Designing a nanobody against an ArsR/SmtB family transcription factor

The target was a metalloregulator ArsR/SmtB family transcription factor from Halieaceae.

Target sequence: MDAHQVFSVLANETRLRCLNLVLRYDEICVCELVDTLGISQPTVSKALSALKQAGILADRRDARWTYYRKNPAMPEWIGAIVSSTLRHLRHLEPYRGDSDRFVPQMAMGGGGKCAV

Starting nanobody, numbered sequentially rather than by an antibody scheme: DVQLVESGGGSVQAGGSLRLSCAASGKTLSNYVMGWFRQAPGKEREGVAAGVSGGGRTYYADSVKGRFTVSLDNAENTVYLQMNSLKPEDTALYYCAAVRLRGGVTLKDEDFDYWGQGTQVTVSS

Structure prediction before any mutation:
Amino acid sequence: MDAHQVFSVLANETRLRCLNLVLRYDEICVCELVDTLGISQPTVSKALSALKQAGILADRRDARWTYYRKNPAMPEWIGAIVSSTLRHLRHLEPYRGDSDRFVPQMAMGGGGKCAV
Amino acid sequence: DVQLVESGGGSVQAGGSLRLSCAASGKTLSNYVMGWFRQAPGKEREGVAAGVSGGGRTYYADSVKGRFTVSLDNAENTVYLQMNSLKPEDTALYYCAAVRLRGGVTLKDEDFDYWGQGTQVTVSS
Repeated sequence: MDAHQVFSVLANETRLRCLNLVLRYDEICVCELVDTLGISQPTVSKALSALKQAGILADRRDARWTYYRKNPAMPEWIGAIVSSTLRHLRHLEPYRGDSDRFVPQMAMGGGGKCAV
Repeated sequence: DVQLVESGGGSVQAGGSLRLSCAASGKTLSNYVMGWFRQAPGKEREGVAAGVSGGGRTYYADSVKGRFTVSLDNAENTVYLQMNSLKPEDTALYYCAAVRLRGGVTLKDEDFDYWGQGTQVTVSS
């Protein structure tokens, strides 16, 4: 993936909001992002897919849920851009508020919105 | 590593109240999910309540909702379980548990990494 494509992927507020939460909390399922961001599931899923396609995020599926995490194979130069960007954004809205509202999916049981 | 020590268990009549405490050491509670679990004789350990540090959010099993309250005191590095309107079916060994805050954590035994030794709660009719 070349530099134009990386910056094009990062030039989207929804993708940056998803990315901030995923990297801050190690691993997040789609429903936790939907709940925290107040953005529709199709829009969140599209943002996560774009970040995965760029090699920034990887997904993992267990018996019930799909989770997103940092791609362990992410090229080092892309990692440096993402890291520097998020370090700044974490102090700014809406990213700061997103982190403040984040709550993991507890007490929803196996049939919650994270269920596949 | 996080070490957890529960206290405050004991015997009480039905309708009474108890407050359990869980002192954490080794790390601060910031960025942790703190949970309370219980195990009655002959039963599987079940999640009772949980709180997220820094967020103020709490979660409860349906069987205790409205009766139990979890709270966190970051300054004392301690989590509490206030148990009101106790019933004989609340009799169990109560455990404090912890896991680093991440997505997908549920009120399930397998999601928690650190455990205390437990404190006995006995509710007589």

All structures and effects on binding described here were computed, not measured in an experiment.

The first design combined V52I and K108F and was predicted to bind more weakly than the starting nanobody, which remained the current lead. Val52 in CDR2 had rested against target Pro104, while Lys108 in CDR3 only grazed target Arg64. The variant could not be placed reliably on the target, so it was unclear whether the added bulk at 52 or the exchange of a charge for an aromatic ring at 108 mattered more.

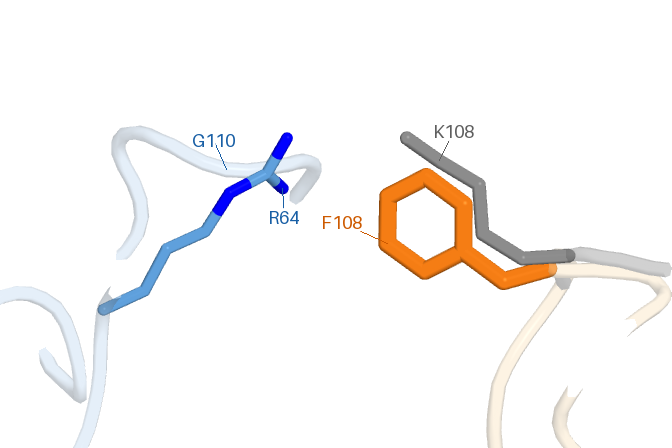
K108F overlaid on the lead's pose, with the old side chain gray, the new one orange, and target Arg64 and Gly110 blue. Only one of the repeated predictions is pictured each time, with dashes for its possible hydrogen bonds; some don't hold up in repeat predictions, and the text doesn't count them.

Y59W with G103T reduced predicted binding. In CDR2, Tyr59 had lain against target Val103 and Met106, and in CDR3, Gly103 had formed a main-chain hydrogen bond with the backbone of target Glu27. No dependable complex emerged. Glycine can adopt conformations that a β-branched threonine resists, so the loop may have been strained, although the larger ring at 59 could also have interfered.

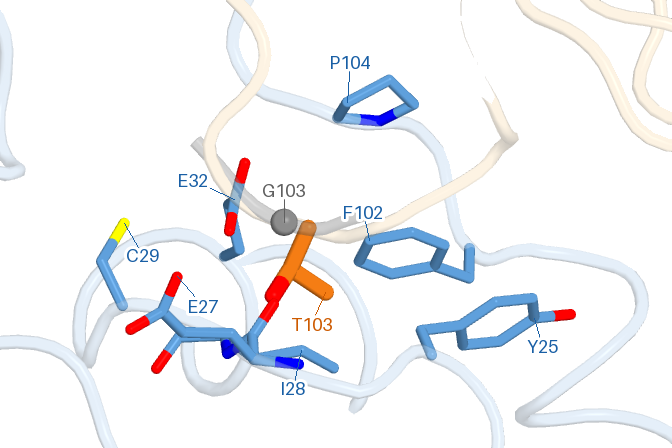
G103T overlaid on the lead's pose, near target Glu27, Ile28 and Glu32.

With G54R and L107M, predicted affinity increased, and this design became the current lead. Gly54 in CDR2 had made no lasting contact, whereas arginine reached far enough to hydrogen-bond to the backbone of target Ser99 and lie against Asp100, despite the nearby positive charge of target Arg24. In CDR3, Leu107 had only brushed target Ala107, but the longer, flexible methionine settled against target Met106. Binder Tyr59 lost its contact with target Val103. Either replacement, or both, could have supplied the gain.

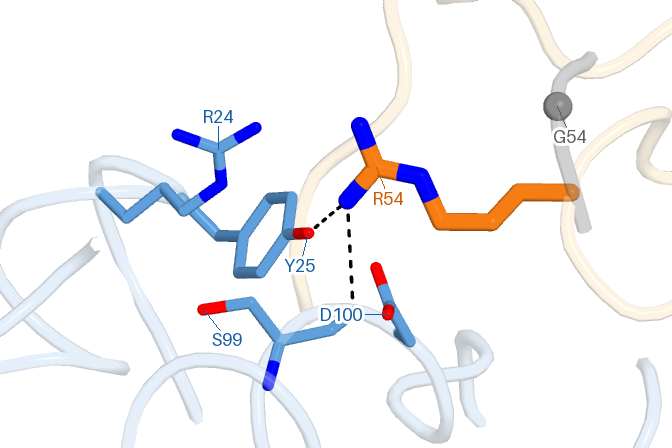
G54R with target Arg24, Tyr25, Ser99 and Asp100.

On this new background, R102M and V105I made the modelled interaction much weaker. Binder Arg102 had made only glancing contact with target Tyr25, Glu27, Phe102 and Pro104. Binder Val105 had sat against target Pro104 and paired its backbone with that of Met106. The variant had no trustworthy placement. Losing a positive charge near Glu27 was one possible cause, but the two CDR3 replacements could not be separated.

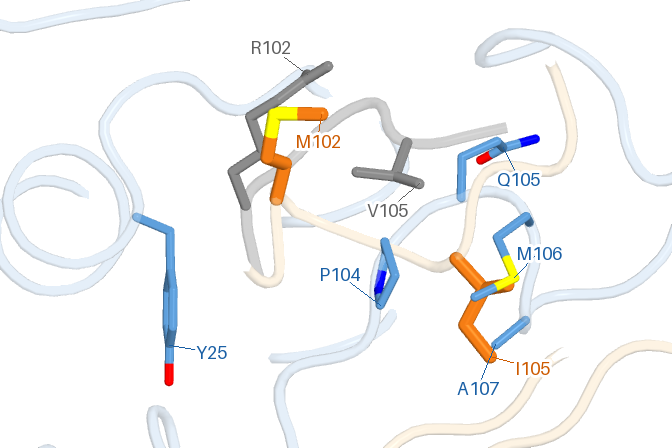
R102M and V105I overlaid on the lead's pose, beside target Tyr25, Pro104 and Met106.

The pair R102K and G103R was predicted to be strongly deleterious. Lysine preserved the charge at the lightly engaged position 102, while arginine put a long side chain on the residue whose backbone had bonded to target Glu27. Although target Glu27 and Glu32 make this area acidic, the extra positive charge produced no convincing complex, suggesting that loop shape or available space mattered more than net charge.

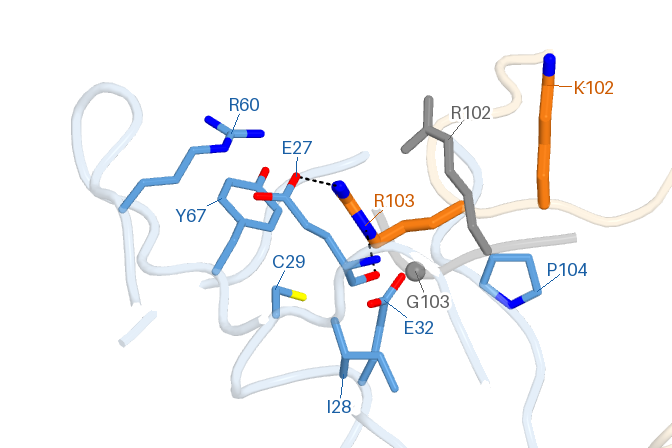
G103R and R102K with target Glu27, Glu32, Arg60 and Tyr67.

A design carrying R54E and G103Y was predicted to bind far more weakly, and its binding geometry was unresolved. A glutamate side chain at 54 could not donate arginine's hydrogen bond to the backbone of target Ser99, and it might have been repelled by Asp100. Tyrosine at 103 may also have crowded the close backbone approach to target Glu27.

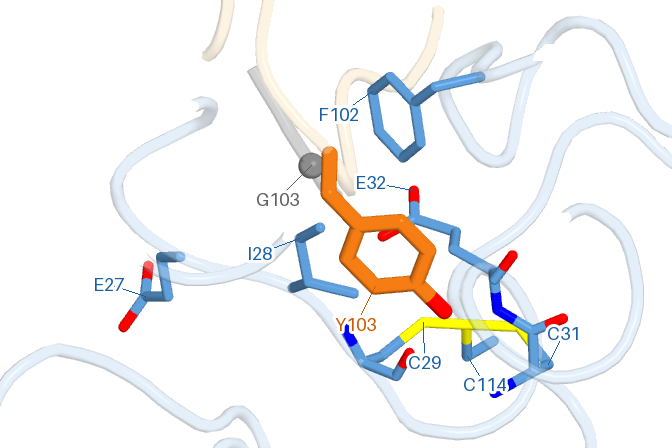
G103Y overlaid on the lead's pose, among target Glu27, Cys29, Glu32 and Phe102.

Predicted affinity decreased sharply with R54A, R57I and L101Y. In the current lead, Arg54 had engaged target Ser99 and Asp100, Arg57 in CDR2 had leaned on target Val103, and Leu101 in CDR3 had nestled among target Tyr25, Phe102 and Pro104. Alanine lacked arginine's reach, and tyrosine may have been too large for that hydrophobic patch. Without a reliable model, no single replacement could be blamed.

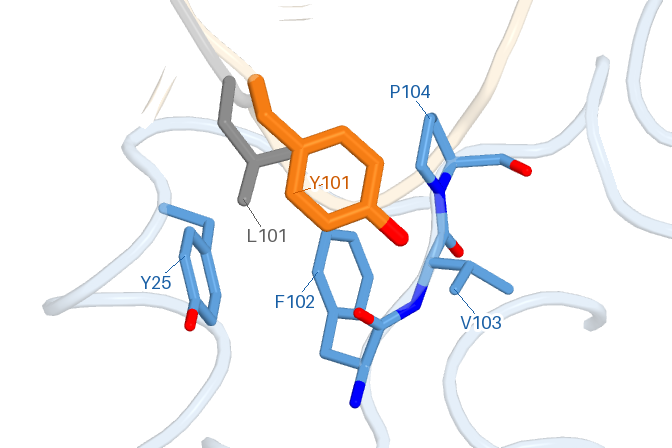
L101Y overlaid on the lead's pose, next to target Tyr25, Phe102 and Pro104.

Together, V52S, L101G and V105S greatly reduced predicted binding. All three original side chains had touched target Pro104, giving its ring a nonpolar surround drawn from both CDR2 and CDR3. Serine and glycine offer little hydrophobic surface, so the design probably dismantled that arrangement, though no credible structure was obtained to confirm it.

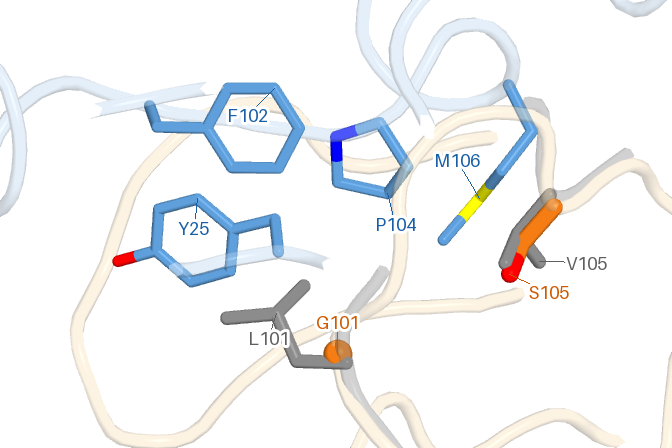
V105S and L101G overlaid on the lead's pose, with target Tyr25, Phe102, Pro104 and Met106.

The modelled interaction became much weaker with R57Y and G103T. Binder Arg57 had contacted target Val103, and binder Gly103 the backbone of target Glu27; the new contacts could not be established. Threonine at 103 had now accompanied a loss with two different partners, which cast suspicion on it without clearing the tyrosine.

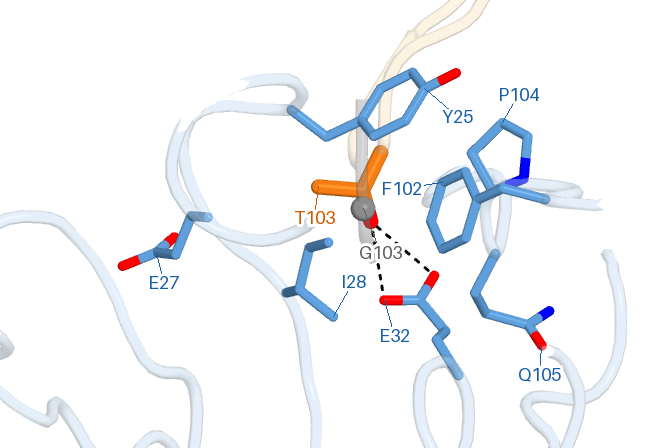
G103T with target Tyr25, Glu27, Glu32 and Pro104.

Combining Y59F, G103E and G104S was predicted to be highly deleterious and left the nanobody's position uncertain. Phenylalanine retained the ring that had met target Met106, making it a chemically mild change. The other replacements removed consecutive glycines whose backbones had hydrogen-bonded to target Glu27 and Glu32. They plausibly distorted the loop while also bringing a negative charge to an acidic surface.

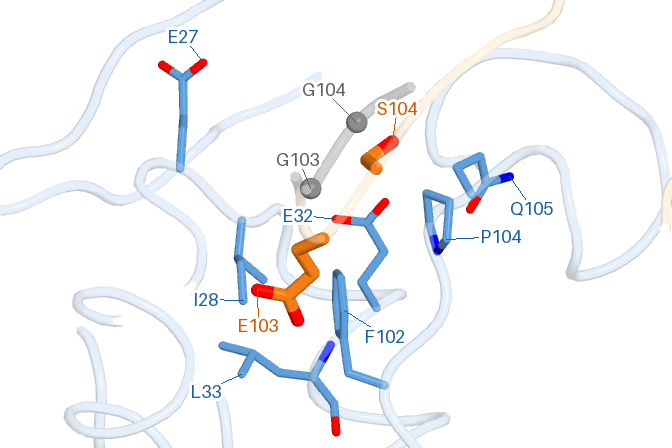
G103E and G104S overlaid on the lead's pose, near target Glu27, Ile28 and Glu32.

V52R with R100K left predicted binding essentially unchanged, and the current lead was kept. At binder position 52, valine's contact with target Pro104 gave way to hydrogen bonds from arginine to the backbone of target Ser99 and Phe102. In CDR3, Arg100 had formed a salt bridge with target Asp26, but lysine found no stable partner. Binder Arg57 also lost touch with target Val103. The gains and losses may simply have cancelled.

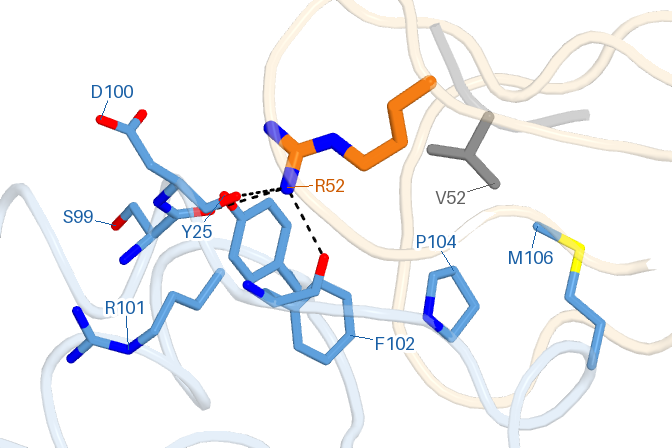
V52R with target Ser99, Phe102 and Pro104.

The design with V105I and T106L was predicted to bind more tightly and became the current lead. Binder Thr106 had scarcely reached target Met106, whereas leucine lay against target Asp62 and Trp65, whose indole suits a nonpolar partner. Ile105 exchanged valine's contact with target Pro104 for one with Met106, and its backbone now paired with target Gln105 and Ala107 instead of Met106.

The loop seemed to have shifted along the target chain, and other contacts changed too. Binder Arg57 gained hydrogen bonds to the backbone of target Val103 and Pro104 and touched Met106, which binder Val33 and Ala50 no longer did. Binder Arg54 was also no longer close to target Arg24. Since V105I was tolerated here, R102M became the likelier cause of the earlier loss, unless isoleucine depended on having leucine beside it.

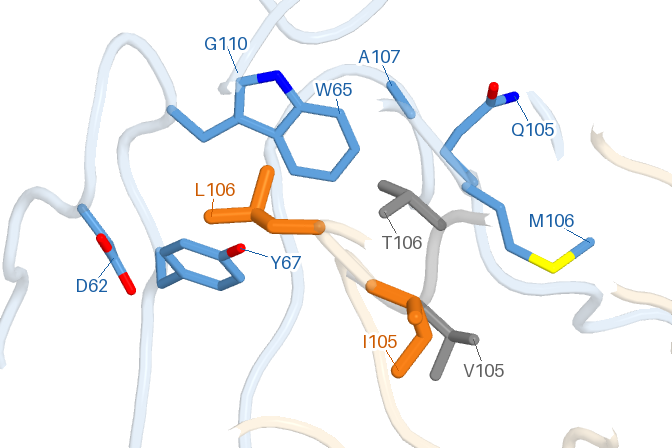
V105I and T106L with target Asp62, Trp65, Gln105, Met106 and Ala107.

N31D, Y59V and E110S improved predicted binding, and all three were carried into the current lead. Neither binder position 31 in CDR1 nor 110 in CDR3 made a persistent contact before or after, and Val59 touched target Met106, Ala107 and Met108 just as tyrosine had. These local contacts did not explain the gain. Elsewhere, binder Arg102 acquired a salt bridge to target Glu27 and binder Leu106 a backbone hydrogen bond with target Gly109, while Leu101 lost target Phe102. The benefit may therefore have been indirect.

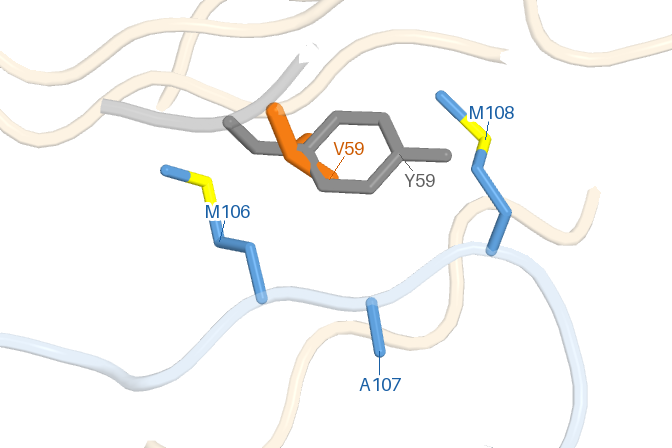
Y59V with target Met106, Ala107 and Met108.

With R54G, L101R and G104A, predicted affinity fell steeply, and no well-defined complex was obtained. Binder Arg54 had by then been hydrogen-bonding to target Tyr25 and the backbone of Ser99 and Phe102, as well as touching Val103, and glycine had no side chain to do this. Arginine at 101 put a charge where leucine had covered target Tyr25 and Pro104. Alanine added a methyl group where the Gly104 backbone had bonded to target Glu32 and Tyr67. Any of the three could have contributed.

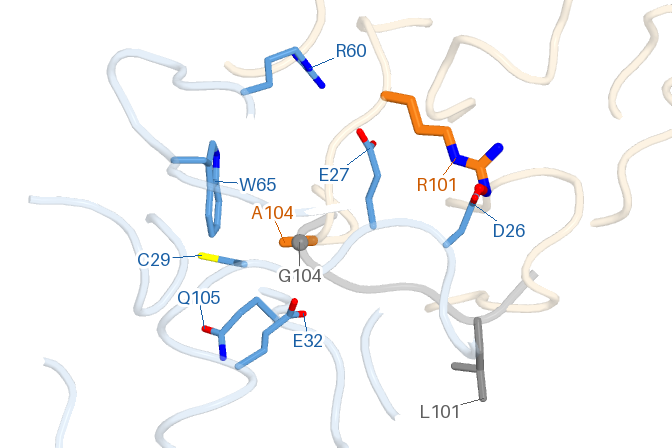
G104A and L101R with target Asp26, Glu27, Glu32 and Trp65.

R57K and M107P made the modelled interaction far weaker. Lys57 kept arginine's contacts with target Val103 and Met106 and its hydrogen bond to the Pro104 backbone, but lost the bond to Val103 and the contact with Gln105. Pro107 touched target Met106, Ala107 and Met108, where methionine had met only Met108.

Binder Val52 and Leu101 also gained nonpolar contacts, but Val59 lost target Ala107, and Arg54 let go of target Phe102 and Val103 and again approached Arg24. The added packing apparently did not compensate. Lysine may have been unable to bridge neighbouring carbonyls as a guanidinium group can, or proline may have constrained CDR3 unfavorably.

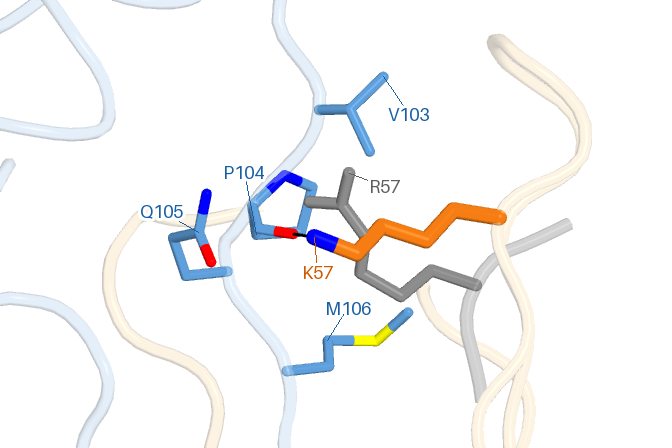
R57K with target Val103, Pro104, Gln105 and Met106.

A design pairing R54N with L106A was predicted to bind much more weakly. Asn54 merely grazed target Asp100, in place of arginine's network with Tyr25, Ser99, Phe102 and Val103. Ala106 only skimmed target Ala107, losing leucine's contacts with Asp62 and Trp65 and its backbone bond to Gly109. Binder Met107 gained a backbone bond to target Ala107, but Arg57 lost its bond to target Val103, and Arg102 left both its target partner Glu27 and the like-charged Arg60. Both shortened side chains probably lacked the necessary reach.

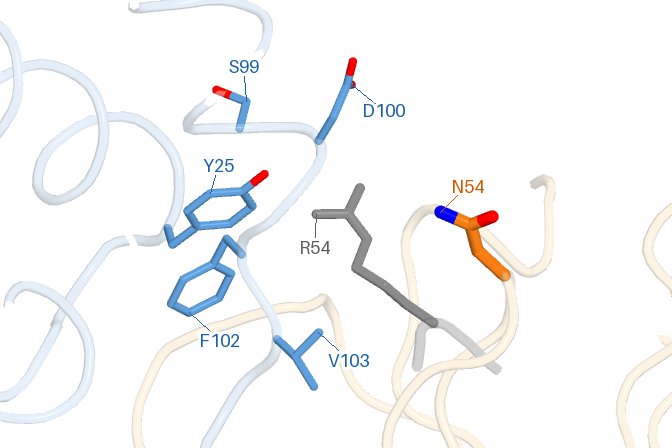
R54N with target Tyr25, Ser99, Asp100 and Phe102.

The best design overall carried N31D, G54R, Y59V, V105I, T106L, L107M and E110S. It was predicted to bind far more tightly than the starting nanobody, although confidence in its modelled interface was only moderate.

Final sequence: DVQLVESGGGSVQAGGSLRLSCAASGKTLSDYVMGWFRQAPGKEREGVAAGVSRGGRTVYADSVKGRFTVSLDNAENTVYLQMNSLKPEDTALYYCAAVRLRGGILMKDSDFDYWGQGTQVTVSS

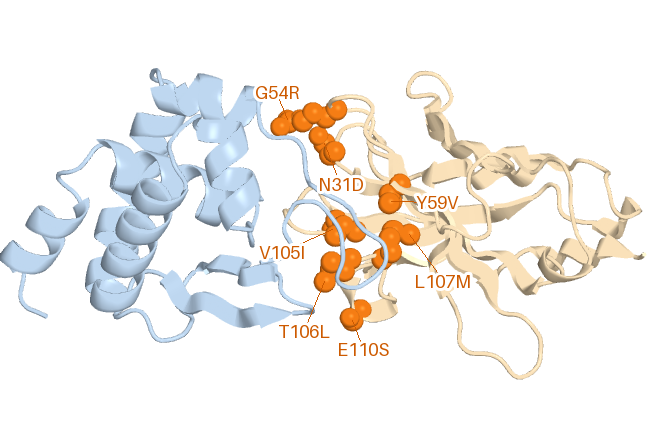
The whole final complex, with the target pale blue, the binder pale orange, and side chains that differ from the start as orange spheres.

The predictions favor a binder that follows the target from Ser99 to Gly109, hydrogen-bonding to its backbone while covering its nonpolar side chains. In CDR2, that means long hydrogen-bond donors, with arginine at 54 and 57. Aliphatic side chains suit the packing positions: Val52 and Leu101 around target Pro104; Val59, Ile105 and Met107 along target Met106 to Met108; and Leu106 against target Trp65. Position 52 also accepted arginine in a neutral design. Beside the target's acidic residues, the models favor Gly103 and Gly104 for backbone bonds to Glu27, Glu32 and nearby Tyr67, with binder Arg102 and Lys108 forming salt bridges to target Glu27 and Asp62, respectively.

The predictions argue against adding side chains to either of those glycines, shortening binder residues 54 or 106, replacing Arg57 or Arg102 even with lysine, introducing proline at 107, or making 101 tiny, aromatic or charged. Because every design combined replacements, each preference remains an inference from modelled contacts and shared outcomes.